User: The target is a bacterial RNase H type-1 domain-containing protein.

Target sequence: MVEDITPPKRIVLIFDGGSRGNPGPAYGSYRLELPDLPPMDRSIEFEEPLTNNQAEYRTLLAALETLVELLEQRGTPTHGTILEIQTDSELVARQLSGVYKVRNPKLQPLYDRVRALLARFDHWEVHWQPREVIYQYFGH

Starting minibinder: QSGLSYFKDEYGLALGMRKEDFERFKKRFPDKGEYKEVDGEYYFQSDEDASEESLEEMVKFLDSVR

The predicted pose of the binder on its target:
């Protein structure tokens, strides 16, 4: 069954990651908003010390893996989807949008994995948001 | 407050700036990286091979801006 004229679905992915002492004990939270489902919130405590930016990328990667797995389990194709990503991380937002190059070799593999998952979507956007906006979802 | 936040590690420096800060920074460090204007916002990222001394000099300048 081909659904070439079906309007694209909009999915919102919101995430925040950080560490206590950059690097240090690291955490993340993400939220997935799909049109036909209640919002899904998840929290992560990473087992290894991470920098703030590693935690941001690791959290985004986890959110994308969960999203792709969910869509596959539901038989929903990624090619008919608009993915909107929201973050208060200026670095991640600018690296994903191509404004900043990724130069740190510890971030490069995480960036590459994120981009591979994003490539499954016909359209994705990354939007930087003030911390106050992200805080309302996660309390951090 | 001079809210100039920046990302710096041993591999480089990157930040967004207001236009007036961008013009001053570009005038001081014209050949230390890439300057971009995207949708009315102003960005700088240091060269891949920027020396630690060069990065420290730029950070000192940024910290001094009010």
């Amino acid at each position: 069954m081909v659904e070439d004229i079906t309007p694209p679905k909009r999915i919102v992915l919101i995430f925040d990651g950080g560490s206590r002492g950059n690097p240090g004990p690291a955490y993340g939270s993400y939220r997935l908003e799909l049109p036909d489902l209640p919002p899904m919130d998840r929290s992560i405590e990473f087992e290894e010390p991470l920098t703030n930016n590693q935690a941001e990328y690791r959290t985004l990667l986890a959110a994308l893996e969960t999203l792709v797995e969910l869509l596959e389990q539901r038989g929903t194709p990624t090619h008919g989807t608009i993915l909107e990503i929201q973050t208060d991380s200026e670095l991640v937002a600018r690296q994903l949008s191509g404004v900043y190059k990724v130069r740190n070799p510890k971030l490069q593999p995480l960036y590459d994995r994120v981009r591979a998952l994003l490539a499954r979507f016909d359209h994705w956007e990354v939007h930087w948001q003030p911390r106050e906006v992200i805080y309302q979802y996660f309390g951090h | 407050q001079s809210g100039l936040s920046y990302f710096k590690d041993e591999y480089g420096l990157a930040l967004g700036m207001r236009k007036e800060d961008f013009e001053r920074f570009k005038k001081r460090f014209p050949d230390k990286g890439e300057y971009k204007e995207v949708d009315g916002e102003y960005y700088f990222q240091s060269d891949e091979d920027a020396s630690e001394e060069s990065l420290e000099e730029m950070v000192k300048f940024l910290d001094s801006v009010r």

Reply: Every structure and binding outcome discussed here is computed rather than measured.

User: What does Ala14Val do in the binder?

Reply: Ala14, in the binder's second strand, rests against target Tyr100. The variant is predicted to bind much more weakly. No reliable pose emerges, but the branched side chain may fit poorly in this parent, which stays unchanged.

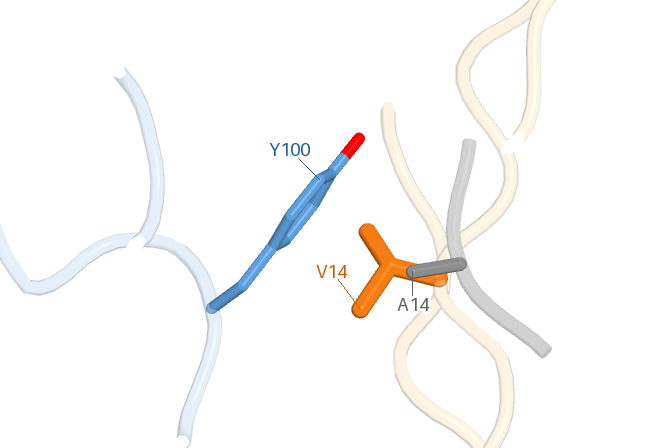
Ala14Val laid onto the parent's pose near target Tyr100, with the old side chain gray, the new one orange and the target blue. Each close-up shows one of several predicted models, with close polar atoms joined by dashes; only those that persist from model to model count as bonds in the text.

User: What about its neighbor, with Leu15Arg?

Reply: Leu15 makes a backbone hydrogen bond to target Tyr100. Arginine is computed to be strongly unfavorable, and the binder's placement becomes uncertain. Replacing a hydrophobic side chain with a charged one may disturb the strand that presents this bond.

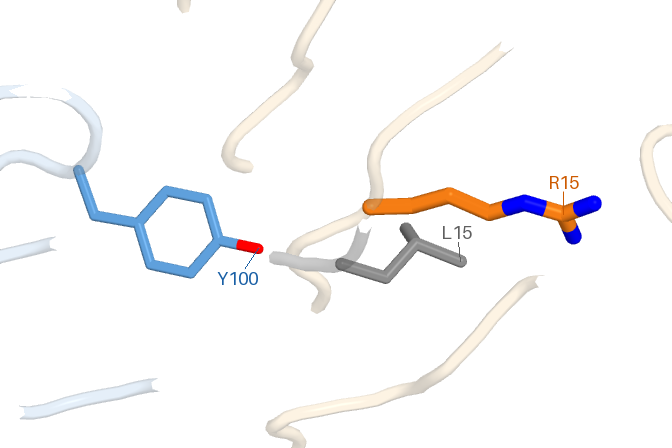
Leu15Arg with target Tyr100.

User: How does Gln45Glu fare?

Reply: Gln45, in the fourth strand, lies against target Tyr100 and Lys101 and hydrogen-bonds to the Lys101 backbone. The mutation is predicted to destabilize the complex greatly. There is no dependable model, though glutamate lacks the amide's hydrogen-bond donor, which that backbone contact may require.

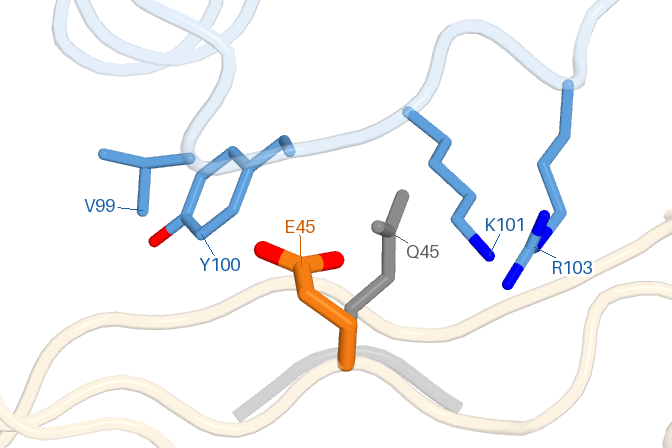
Gln45Glu overlaid on the parent's pose, with target Tyr100, Lys101 and Arg103.

User: And Ser46Glu?

Reply: Ser46, next along that strand, hydrogen-bonds through its backbone to target Arg103. This variant is predicted to bind far more weakly, with no clear docking arrangement. Glutamate has the same backbone groups, so the contact alone does not explain the loss.

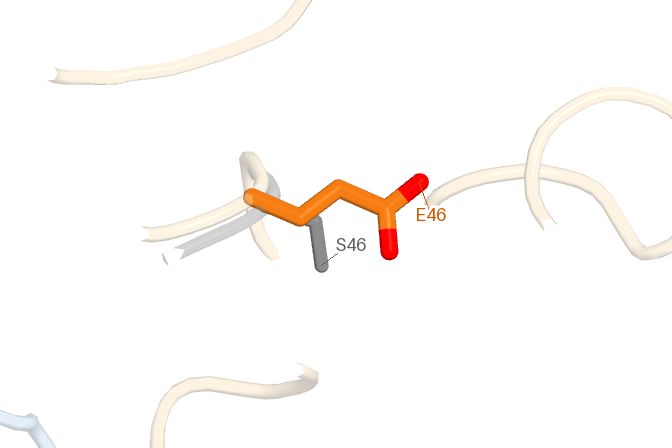
Ser46Glu on the parent's pose, with no target residue near enough to draw.

User: What happens with Asp9Leu?

Reply: Asp9, in the first strand, forms a hydrogen bond with target Asn104. Leucine is computed to be highly unfavorable. Its contacts are uncertain, but a hydrocarbon side chain cannot hydrogen-bond, which plausibly accounts for the cost.

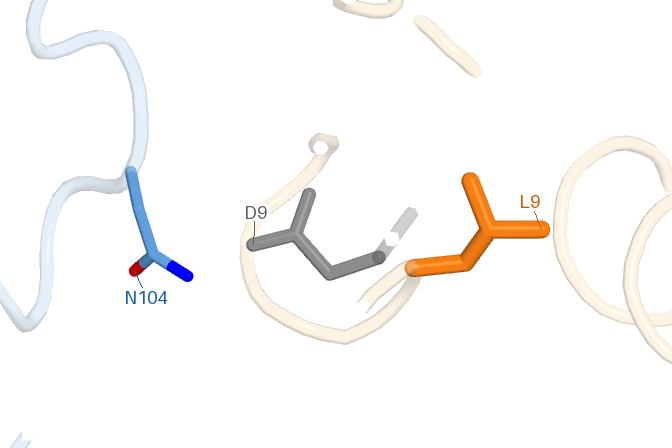
Asp9Leu with target Asn104.

User: What is the effect of Glu48Asp?

Reply: Glu48 sits in a binder loop against target Arg103. The variant is predicted to bind more weakly, a smaller drop than the preceding ones. The pose is unreliable, but since the charge is preserved, aspartate's shorter reach may be responsible.

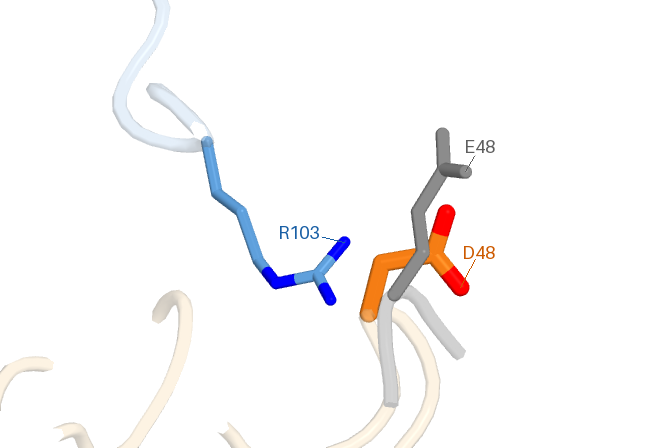
Glu48Asp with target Arg103.

User: How about Tyr11Glu/Ala14Ile?

Reply: Tyr11, in a loop, contacts target Arg103, Asn104 and Pro105, while Ala14 meets target Tyr100. Together the mutations are predicted to destabilize the complex severely, leaving no trustworthy pose. The lost ring, the added bulk at position 14 or both could be the cause.

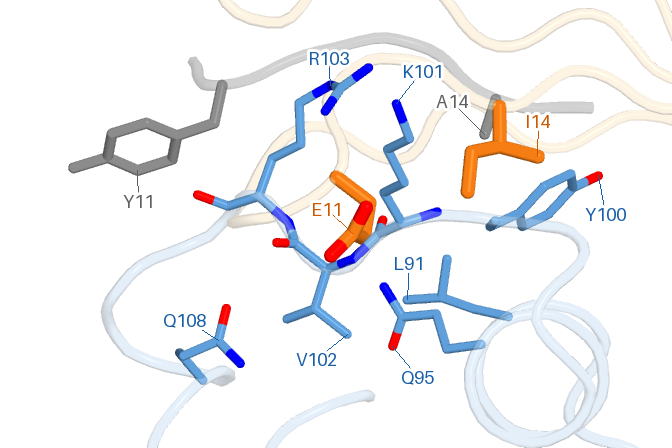
Tyr11Glu/Ala14Ile on the parent's pose, with target residues including Leu91, Tyr100 and Arg103.

User: And Tyr11Gln by itself?

Reply: This replaces the same ring on target Arg103 through Pro105 and leaves Ala14 alone. It is computed to be very unfavorable, and the binder cannot be placed with confidence. That stretch of target loop probably favors a broad aromatic surface over a flexible polar chain.

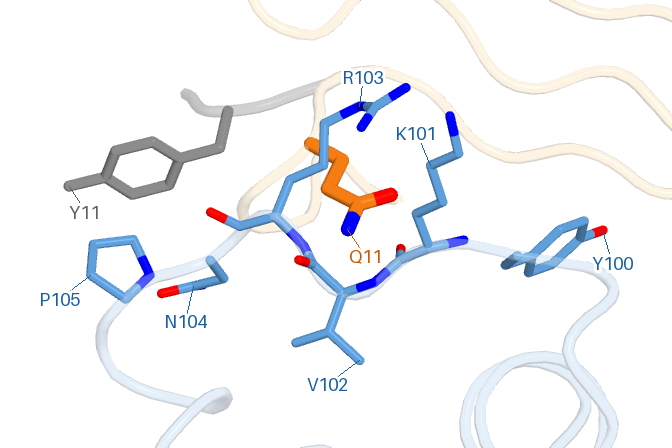
Tyr11Gln on the parent's pose, with target residues including Arg103, Asn104 and Pro105.

User: What does Gln45Trp do?

Reply: It replaces the glutamine that touches target Tyr100 and bonds to the Lys101 backbone. The variant is predicted to bind much more weakly, and its interface is unresolved. Taken with Gln45Glu, this suggests that both the size and the amide of glutamine matter.

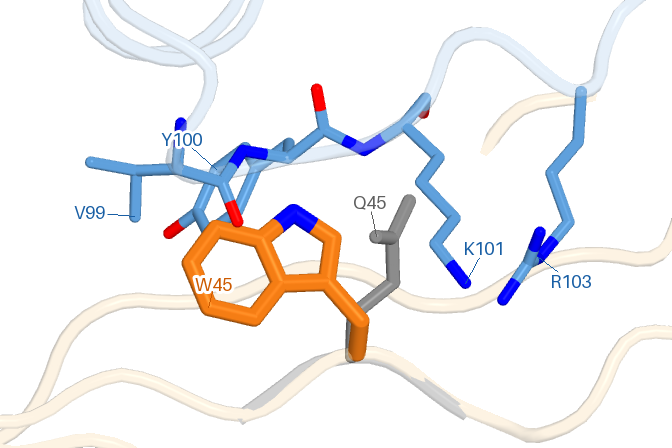
Gln45Trp superimposed on the parent's pose, with target Val99, Tyr100, Lys101 and Arg103.

User: What about Asp47Tyr?

Reply: Asp47, in a binder loop, only grazes target Arg103. Tyrosine is computed to be strongly unfavorable and yields no credible pose. So marginal a contact does not explain this, although aspartate might help shape the binder's own loop.

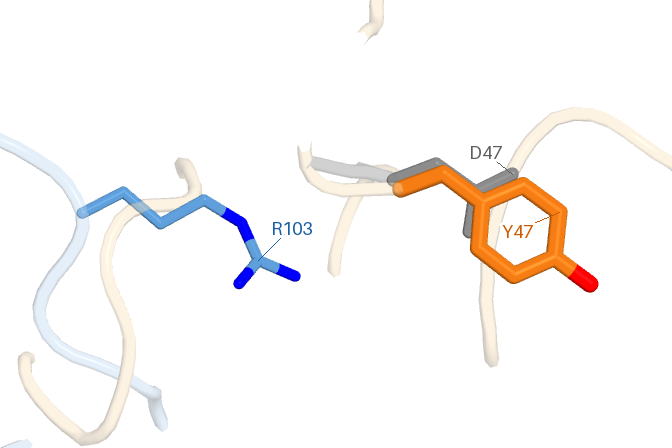
Asp47Tyr on the parent's pose, beside target Arg103.

User: How does Tyr43Phe compare?

Reply: Tyr43, in the fourth strand, nestles against target Arg94, Val99 and Tyr100. The variant is predicted to bind more tightly and becomes the parent. Phenylalanine keeps the same partners, so the ring appears sufficient, and removing the hydroxyl may spare the cost of burying a polar group.

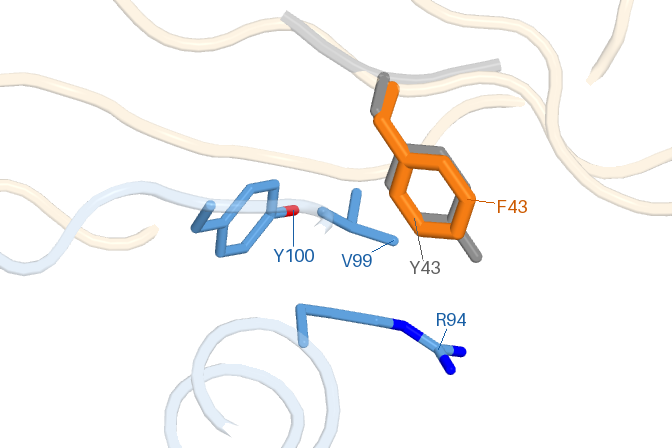
Tyr43Phe with target Arg94, Val99 and Tyr100.

User: With Phe43 in place, what does Ala14Val do?

Reply: Ala14 still touches target Tyr100. Valine is again predicted to destabilize the complex greatly, with no settled pose. Phe43 apparently does not help accommodate it, and the parent keeps alanine.

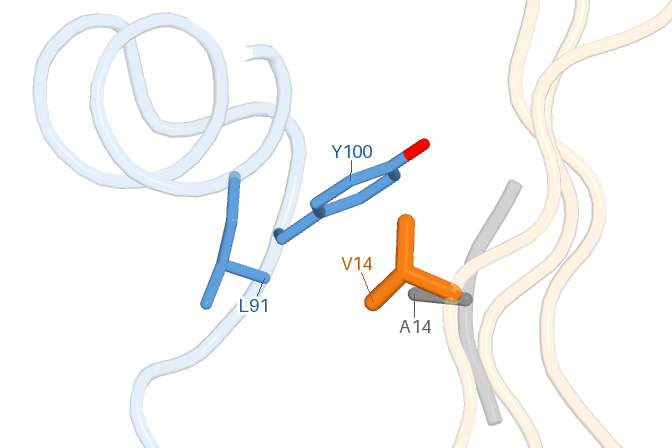
Ala14Val on the parent's pose, with target Leu91 and Tyr100.

User: And Asp9Gly?

Reply: This removes the side chain at the position bonded to target Asn104. The variant is predicted to bind far more weakly, and its contacts cannot be assigned. Glycine may loosen the strand, but the similar result with leucine points to the lost hydrogen bond as a shared cause.

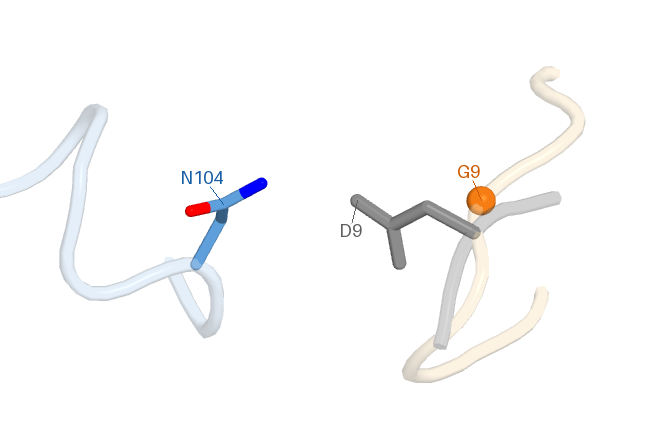
Asp9Gly overlaid on the parent's pose, with target Asn104.

User: What happens with Gly16Arg?

Reply: Gly16, in the second strand, makes a backbone hydrogen bond to target Tyr100. Arginine is computed to be favorable and is carried forward with Phe43. In place of that bond, Arg16 lies against target Glu90 and forms a salt bridge with it, while binder Gln1 gains contact with target Trp128. The salt bridge probably outweighs repulsion from nearby target Arg94.

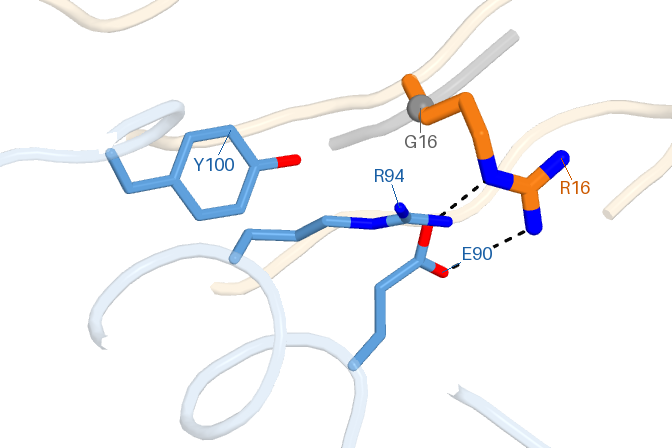
Gly16Arg with target Glu90, Arg94 and Tyr100.

User: What about Ala14Val/Leu15Ala on that parent?

Reply: Both positions meet target Tyr100, Ala14 by packing and Leu15 through its backbone. The pair is predicted to stabilize the complex and joins the parent. Val14 and Ala15 preserve those interactions, while binder Gln1 loses its contact with target Trp128.

The contacts do not show why valine is now tolerated. A smaller neighbor may let the strand adjust, or Arg16, absent from both earlier Ala14Val variants, may anchor it. Neither mutation can be credited alone.

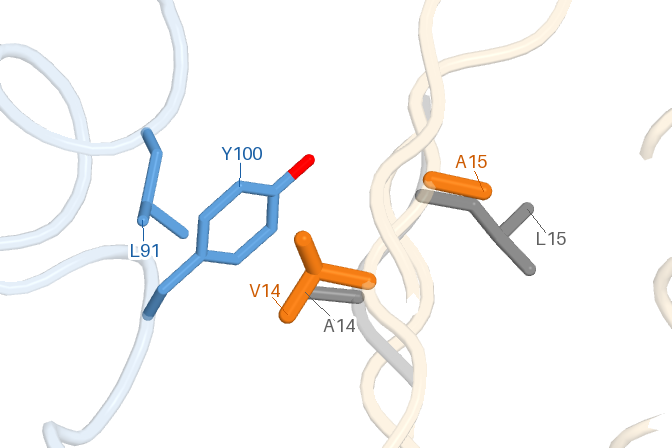
Ala14Val/Leu15Ala with target Leu91 and Tyr100.

User: How does Gln1Arg/Arg16Ile fare?

Reply: Gln1, at the binder's N-terminus, now has no lasting target contact, whereas Arg16 pairs with target Glu90. The combination is computed to be highly unfavorable, so the parent stands. No convincing pose results. Losing the salt bridge is the likelier cause, though an effect of Arg1 cannot be excluded.

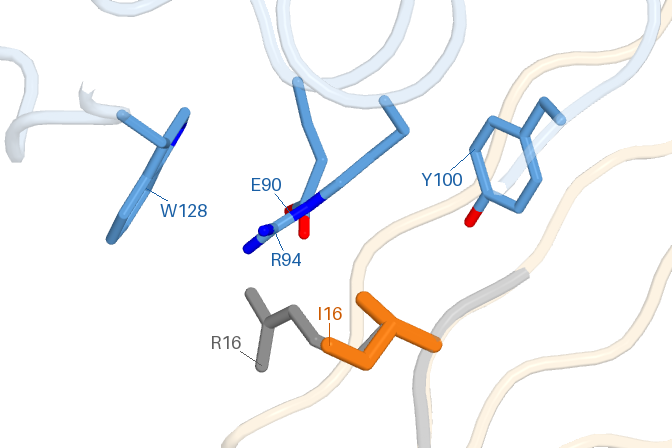
Arg16Ile on the parent's pose, with target Glu90, Arg94, Tyr100 and Trp128.

User: And Glu34Pro/Lys36Thr?

Reply: In the third strand, Glu34 forms a salt bridge with target Lys101, and Lys36 hydrogen-bonds to the backbone of target Val99. The variant is predicted to bind much more weakly and is not kept.

Pro34 makes no consistent target contact, and Thr36 touches Val99 without the hydrogen bond. Binder Gln45 gains contact with target Arg103, while binder Arg16 loses its packing against target Glu90 and its closeness to target Arg94. The lost polar interactions and distortion of the strand by proline could each contribute.

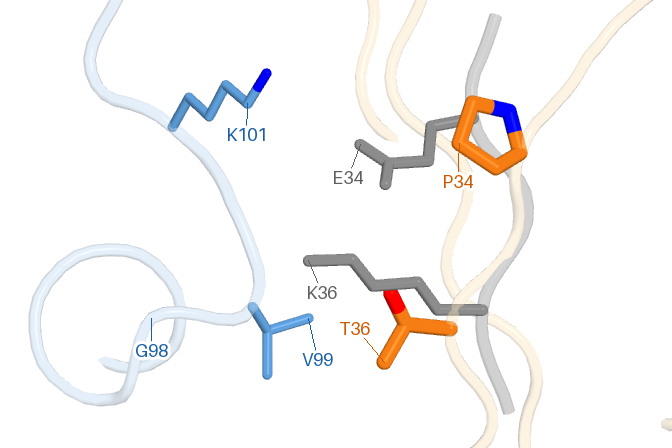
Glu34Pro/Lys36Thr with target Gly98, Val99 and Lys101.

User: Which design is best overall?

Reply: The one carrying Ala14Val/Leu15Ala/Gly16Arg/Tyr43Phe. It is predicted to bind far more tightly than the starting design, with a confidently modelled interface.

Its sequence: QSGLSYFKDEYGLVARMRKEDFERFKKRFPDKGEYKEVDGEYFFQSDEDASEESLEEMVKFLDSVR

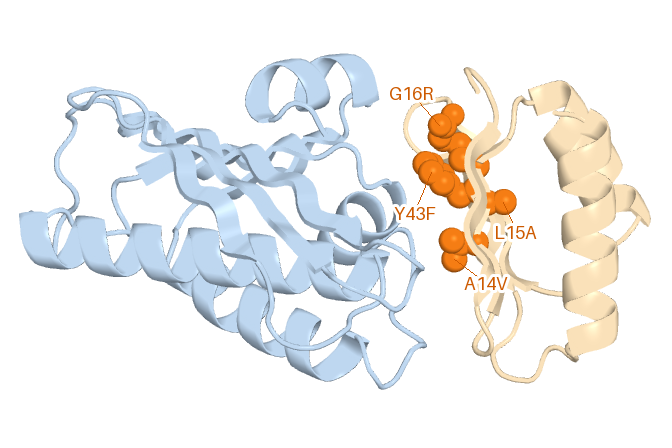
The final complex, with the target pale blue, the binder pale orange and side chains that differ from the start as orange spheres.

User: What does this target want from a binder?

Reply: The predictions favor strands gathered around target Tyr100. The binder meets it with a backbone hydrogen bond from position 15, a small hydrophobic residue at 14 and a ring at 43, preferably phenylalanine, which also covers target Arg94 and Val99. Valine at 14 is favored only in the design that also has Ala15 and Arg16. Glutamine at 45 adds packing and a bond to the target Lys101 backbone. Binder Tyr11 supplies an aromatic surface for target Arg103 through Pro105, and binder Phe7, never varied, covers target Leu91.

Around these, the predictions favor matched polar partners: binder Arg16 with target Glu90, binder Asp9 with target Asn104, and, judged only together, binder Glu34 and Lys36 with target Lys101 and the Val99 backbone. Binder Ser5, also unvaried, hydrogen-bonds to target Glu90.

They argue against removing those polar pairs or the Tyr11 ring, and against arginine at 15, glutamate or tryptophan at 45, glutamate at 46, tyrosine at 47 and, less strongly, aspartate at 48.